Client: The target is a phage tail tube assembly chaperone from Limosilactobacillus: MEIYVKLFDKKFNVNVTNKVFRETMLAQKAFAEMNNTAGKSDAEIFDTSIAANKQAVNYLKDTLKLTKKQTDALDNMDFDETMSTANYVCYRAMGMSDEQIEAEKEKVAEDPKK

My starting antibody Fv is: VH: QVQLQQSGAEVKKPGESLKISCEASGYFSTNLYIGWVRQMPGKGLEWMGIININKGKTRYSPPFQGQVTITADRSITTAYLEWSSLKASDTAMYYCARAQVLFSNVSFDPWGQGTLVTVSS VL: DIQMTQSPDSLAVSLGERATINCESSQTLRLGRMPFDYLAWYQQKPGQPPKLLISWGDLRQSGVPDRFSGSGSGTSFTLTISSLQAEDVAVYYCQQSLSGVVTFGQGTRLEIK

Where does it sit?

Consultant: Across target helices bearing F21 to N35, Y91 and E104 to V108, and the adjoining loops. Numbering runs sequentially along each chain, without an antibody scheme. Every structure and effect here is predicted, with no measurements behind it.

Client: Take heavy R98→T/V101→H/F103→Y with light S62→V. Heavy R98 grazes target N35 and T37, V101 touches V108, and F103 nestles among Y91, M96, I101 and E104. Light S62 hydrogen-bonds to target N36 and A38. Is this variant worse at binding?

Consultant: Yes, it's predicted to be far worse, with no reliable pose. Added polarity at greasy contacts may hurt, but no replacement is isolated.

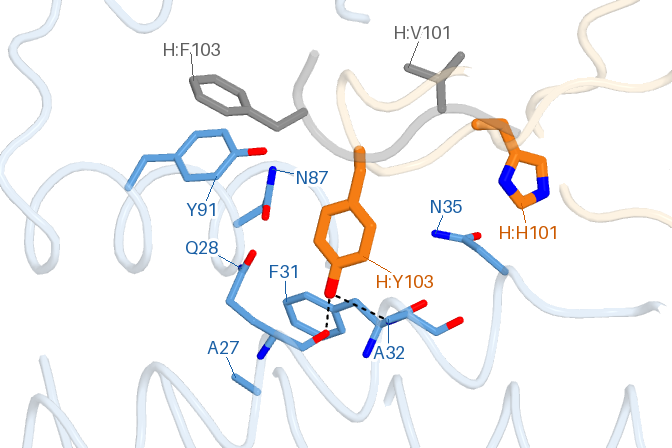
Heavy F103→Y/V101→H near target F31, N35 and Y91, with old side chains gray, new ones orange and target residues blue. These views use one predicted model apiece and draw its polar contacts as dashes; the text goes by what most predictions agree on, which may be fewer bonds.

Client: Heavy L102, in CDR-H3, rests against target F31 and A32. Does L102→H lose affinity?

Consultant: No, it gains predicted affinity and becomes the current lead. Histidine keeps both contacts and hydrogen-bonds to target Q28 and N35. Its ring seems suited to a hydrophobic patch with a polar rim.

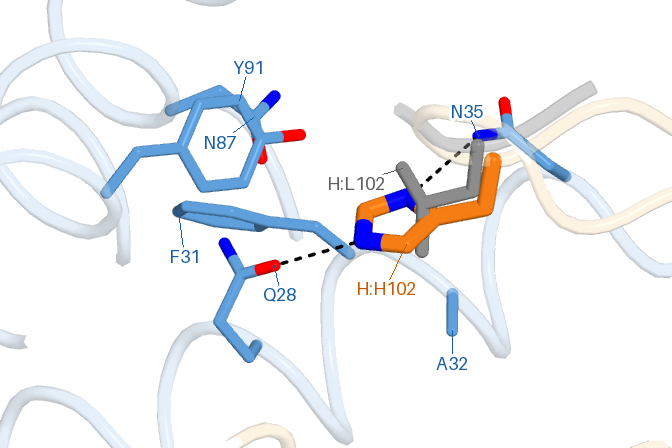
Heavy L102→H among target Q28, F31, A32 and N35.

Client: Heavy S29 brushes target I45 and S49. Is binding lost with S29→L?

Consultant: No, modelled binding is preserved, and the current lead stays. Leucine meets target I45, but light S62 loses contact with target G39, perhaps cancelling any benefit.

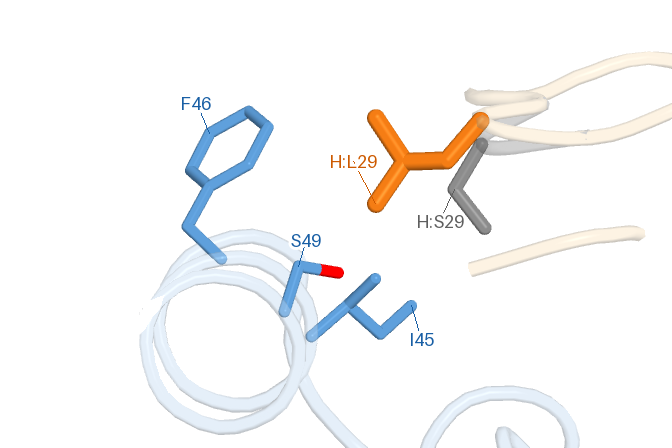
Heavy S29→L beside target I45, F46 and S49.

Client: Consider heavy N52→E/F103→Y with light L59→W/S99→A. Heavy F103 fills its hydrophobic patch, while N52 skims target A109. Light L59 skims target E33 and N36, and light S99 target K107. Is this worse than the current lead?

Consultant: Yes, far worse by prediction, and no dependable pose emerges. Both variants with heavy F103→Y fare badly, so the hydroxyl is suspect, though never tested alone.

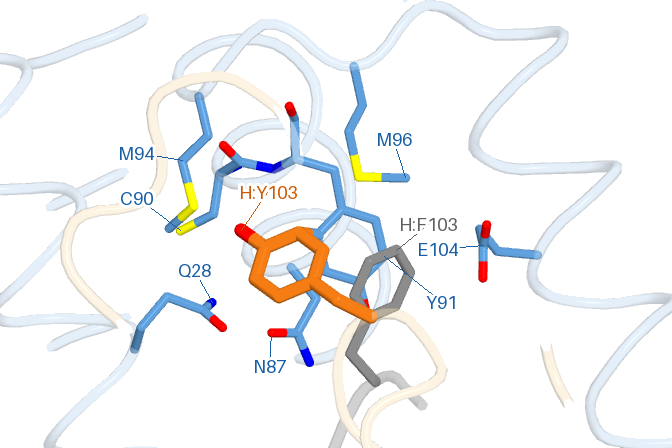
Heavy F103→Y near target Y91, M94, M96 and E104.

Client: Light Q61 lies against target A38. Does Q61→T lose affinity?

Consultant: No, computed affinity rises, making this the current lead. Threonine keeps that contact, heavy Q100 gains hydrogen bonds to the backbone of target T37 and A38, and light W56 reaches target N35. The shorter side chain may let this target loop settle closer.

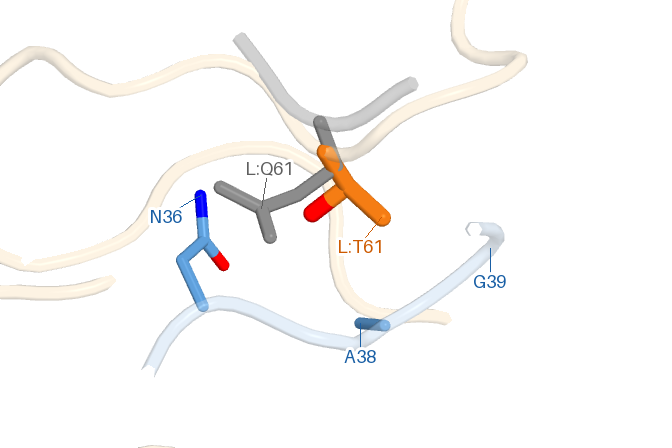
Light Q61→T beside target N36, A38 and G39.

Client: Light L31 leans on target E104. Is binding lost with L31→T?

Consultant: Yes, predicted binding declines. Threonine hardly reaches E104, and is probably too short to cover the glutamate's nonpolar stem.

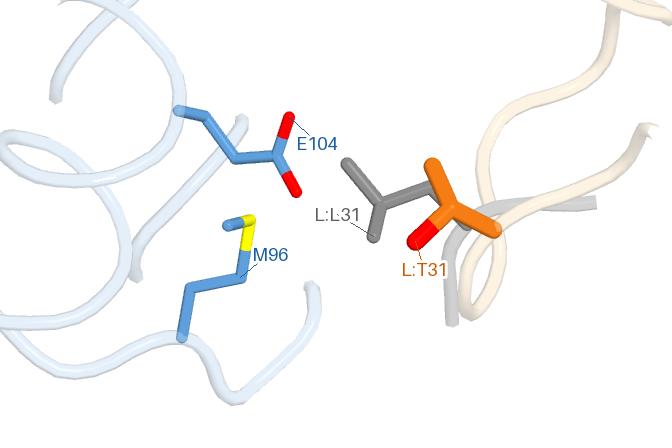
Light L31→T near target M96 and E104.

Client: Heavy H102 bonds to target Q28 and N35 while covering F31 and A32. Is H102→I worse than the current lead?

Consultant: Yes, it's expected to bind far worse, with no trustworthy pose. Isoleucine cannot make those hydrogen bonds, but neither could the original leucine, so its branching near the backbone may also fit poorly.

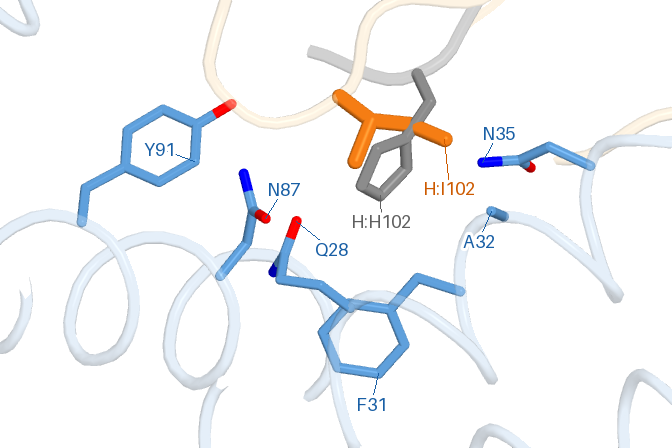
Heavy H102→I among target Q28, F31, A32 and N35.

Client: What about heavy K55→Y/R59→H with light S55→V/L59→F? Heavy K55, initially paired with target E110, now has no steady partner, and heavy R59 hydrogen-bonds to target K107's backbone. Both light residues graze target N36. Does this variant lose affinity?

Consultant: No, it gains modelled affinity, and all four replacements enter the current lead. Heavy Y55 lies against target D111 and P112, light F59 meets target E33, and heavy Q1 picks up target T37, K40 and I45. Light V55 still only grazes, heavy H59 gives up the hydrogen bond, and some packing elsewhere goes. Broader aromatic contact may help, but no single replacement can take the credit.

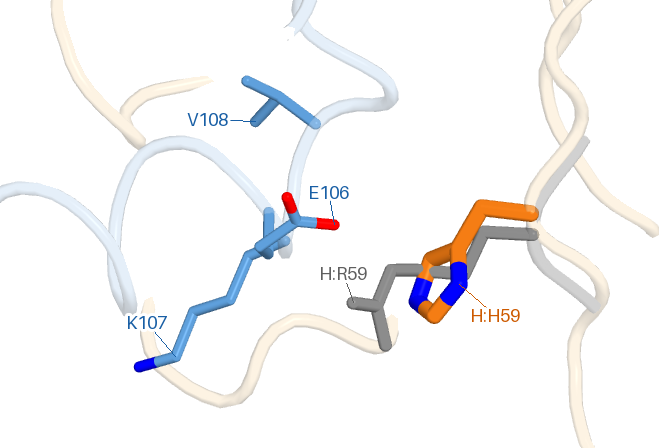
Heavy R59→H near target E106, K107 and V108.

Client: Light L98 hydrogen-bonds through its backbone to target K107. Is binding lost with L98→G?

Consultant: Yes, computed binding falls sharply. That bond disappears, as does heavy Y33's bond to target E110. Glycine has the same backbone groups, so leucine probably helps hold CDR-L3 in shape.

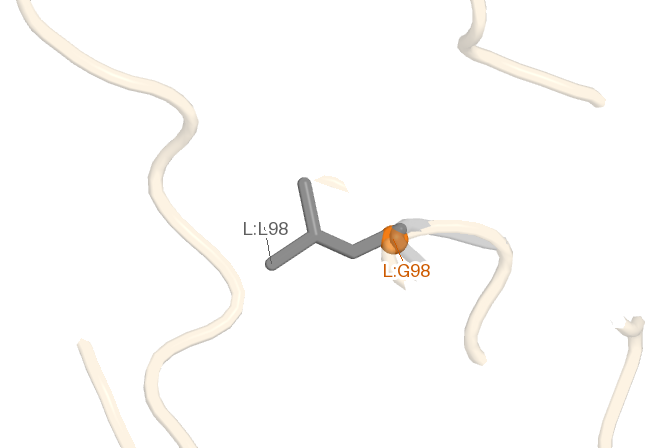
Light L98→G, with no target residue close enough to draw.

Client: Take light R33→Y/P35→D/F36→L/G100→E. Light R33 touches target F21 and M94, P35 touches M25, Q28 and K29, F36 touches A32, and G100 skims K107. Is this worse than the current lead?

Consultant: Yes, far worse in the prediction, without a credible pose. Swapping a rigid proline for a charge beside methionine could disrupt CDR-L1's fit, though any of the four may contribute.

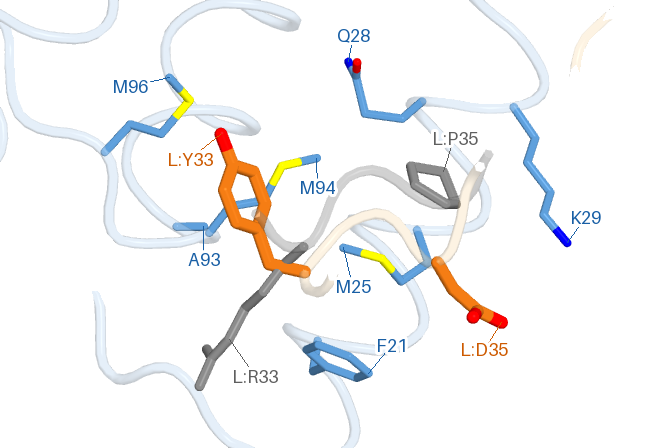
Light R33→Y/P35→D, laid onto the earlier design's pose, near target F21, M25, K29 and M94.

Client: Heavy Y55 covers target D111 and P112. Does going back with Y55→K lose affinity?

Consultant: No, predicted affinity is preserved, although lysine finds no lasting partner. The current lead keeps tyrosine, but the earlier gain apparently doesn't depend on it.

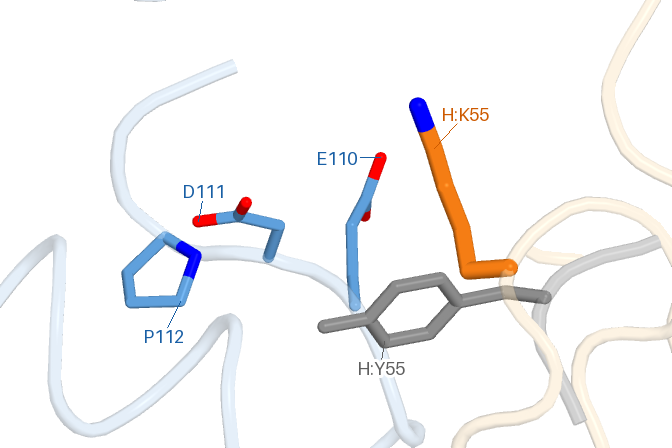
Heavy Y55→K near target E110, D111 and P112.

Client: Consider heavy S104→T with light P35→K/F59→L/S62→L. Heavy S104 hydrogen-bonds to target E104. Light P35 sits on the target's M25 helix, F59 touches E33, and S62 bonds to G39's backbone. Is binding lost?

Consultant: Yes, expected binding drops steeply, and the pose is uncertain. Leucine cannot supply serine's side-chain hydrogen bond, and the proline is gone again, but these effects can't be separated.

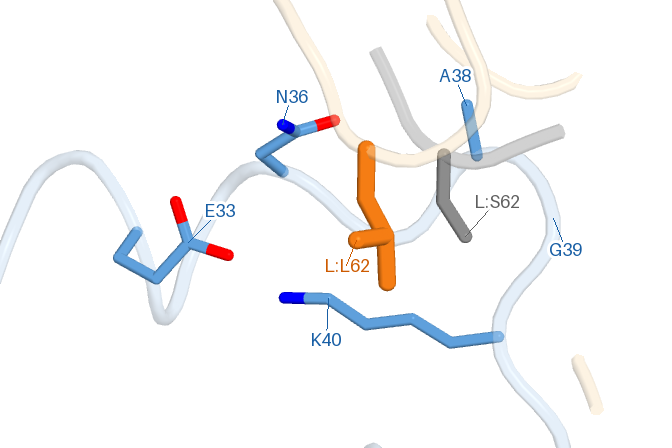
Light S62→L near target N36, A38, G39 and K40.

Client: Back to light L31, against target E104. Is L31→E worse than the current lead?

Consultant: Yes, it's modelled as far worse. Glutamate reaches E104 but puts two negative charges together, and heavy Q1 loses contacts. Repulsion likely explains the drop; alongside the threonine result, this suggests a need for nonpolar reach.

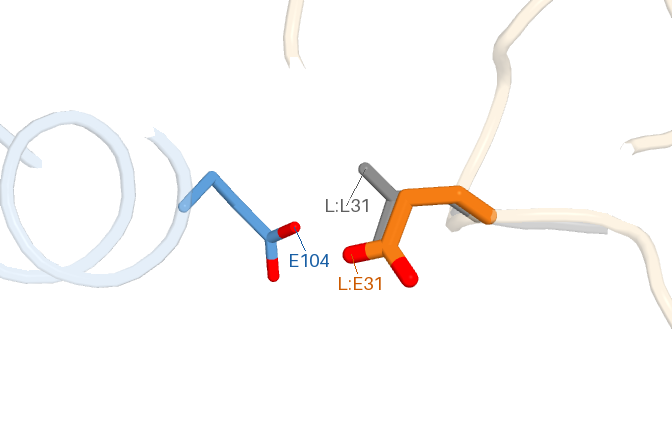
Light L31→E beside target E104.

Client: Light G100 only brushes target K107. Does G100→W lose affinity?

Consultant: Yes, much of the predicted affinity is lost, and no convincing pose remains. So faint a contact doesn't explain it; the loop may need glycine's flexibility or lack room for tryptophan.

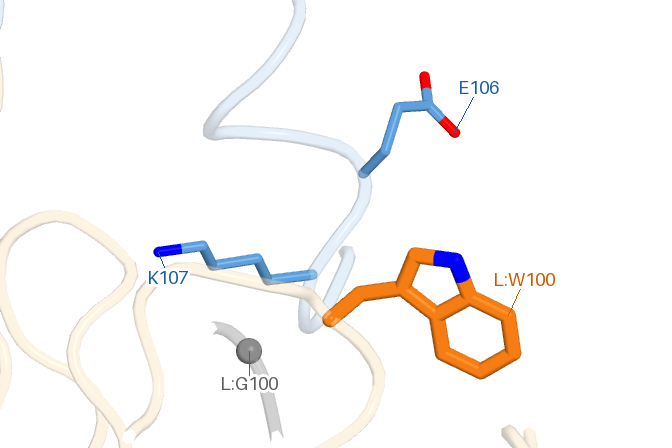
Light G100→W near target E106 and K107.

Client: Take heavy Y33→L/N52→K/S104→Y with light V55→Q. Heavy Y33 and S104 hydrogen-bond to target E110 and E104 respectively. Heavy N52 skims target A109 and D111, and light V55 target N36. Is binding lost?

Consultant: Yes, computed binding declines greatly, and the pose shifts. Heavy Y104 spreads across target Y91, M96 and E104 and bonds to K107 and E110, while heavy L33 touches target V108. Heavy K52 still only skims, and light Q55 has no steady contact. Both original hydrogen bonds vanish, and heavy Q1 loses its bonds too. The larger ring may displace the antibody, though it isn't isolated.

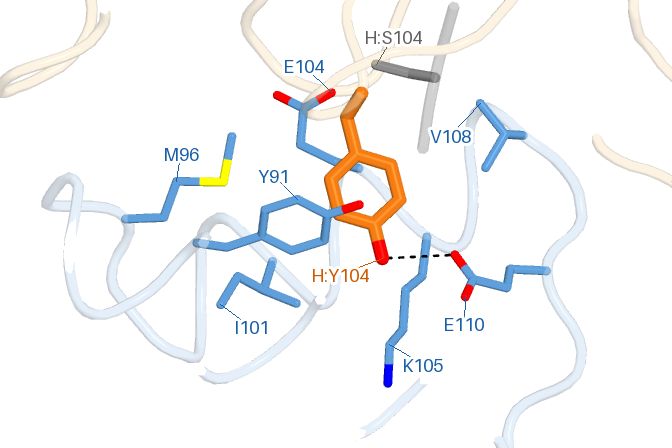
Heavy S104→Y among target Y91, M96, E104, V108 and E110.

Client: Which design comes out best?

Consultant: The one carrying heavy K55→Y/R59→H/L102→H and light S55→V/L59→F/Q61→T. It has a confidently modelled interface and is predicted to bind far better than the start: VH: QVQLQQSGAEVKKPGESLKISCEASGYFSTNLYIGWVRQMPGKGLEWMGIININYGKTHYSPPFQGQVTITADRSITTAYLEWSSLKASDTAMYYCARAQVHFSNVSFDPWGQGTLVTVSS VL: DIQMTQSPDSLAVSLGERATINCESSQTLRLGRMPFDYLAWYQQKPGQPPKLLIVWGDFRTSGVPDRFSGSGSGTSFTLTISSLQAEDVAVYYCQQSLSGVVTFGQGTRLEIK

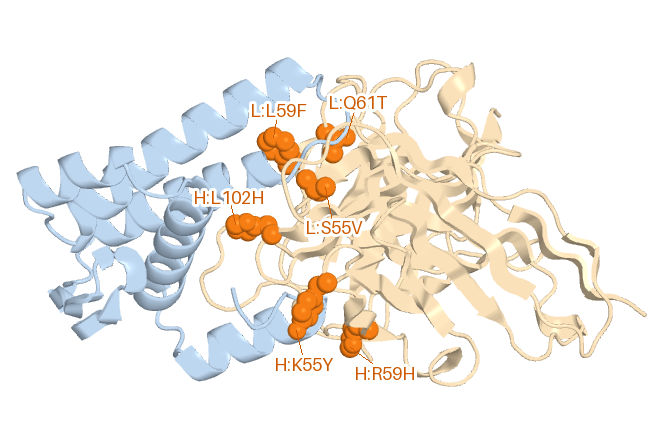
The final complex, with the target pale blue, the binder pale orange and side chains that differ from the start as orange spheres.

Client: So what does this target want?

Consultant: The predictions favor histidine at heavy 102, covering target F31 and A32 while bonding to Q28 and N35. Around target E104, they favor uncharged, nonpolar reach at light 31. Threonine suits light 61, beside the target loop that heavy Q100 grips. Leucine at light 98 and glycine at light 100 appear to support CDR-L3, whereas heavy 29 and 55 tolerate the alternatives tried.

Less certainly, since they change only in groups, the predictions favor keeping hydrophobic heavy F103, small hydrogen-bonding heavy S104 and light S62, heavy Y33 and rigid light P35. They disfavor negative charge or a short side chain at light 31, isoleucine at heavy 102, glycine at light 98 and tryptophan at light 100.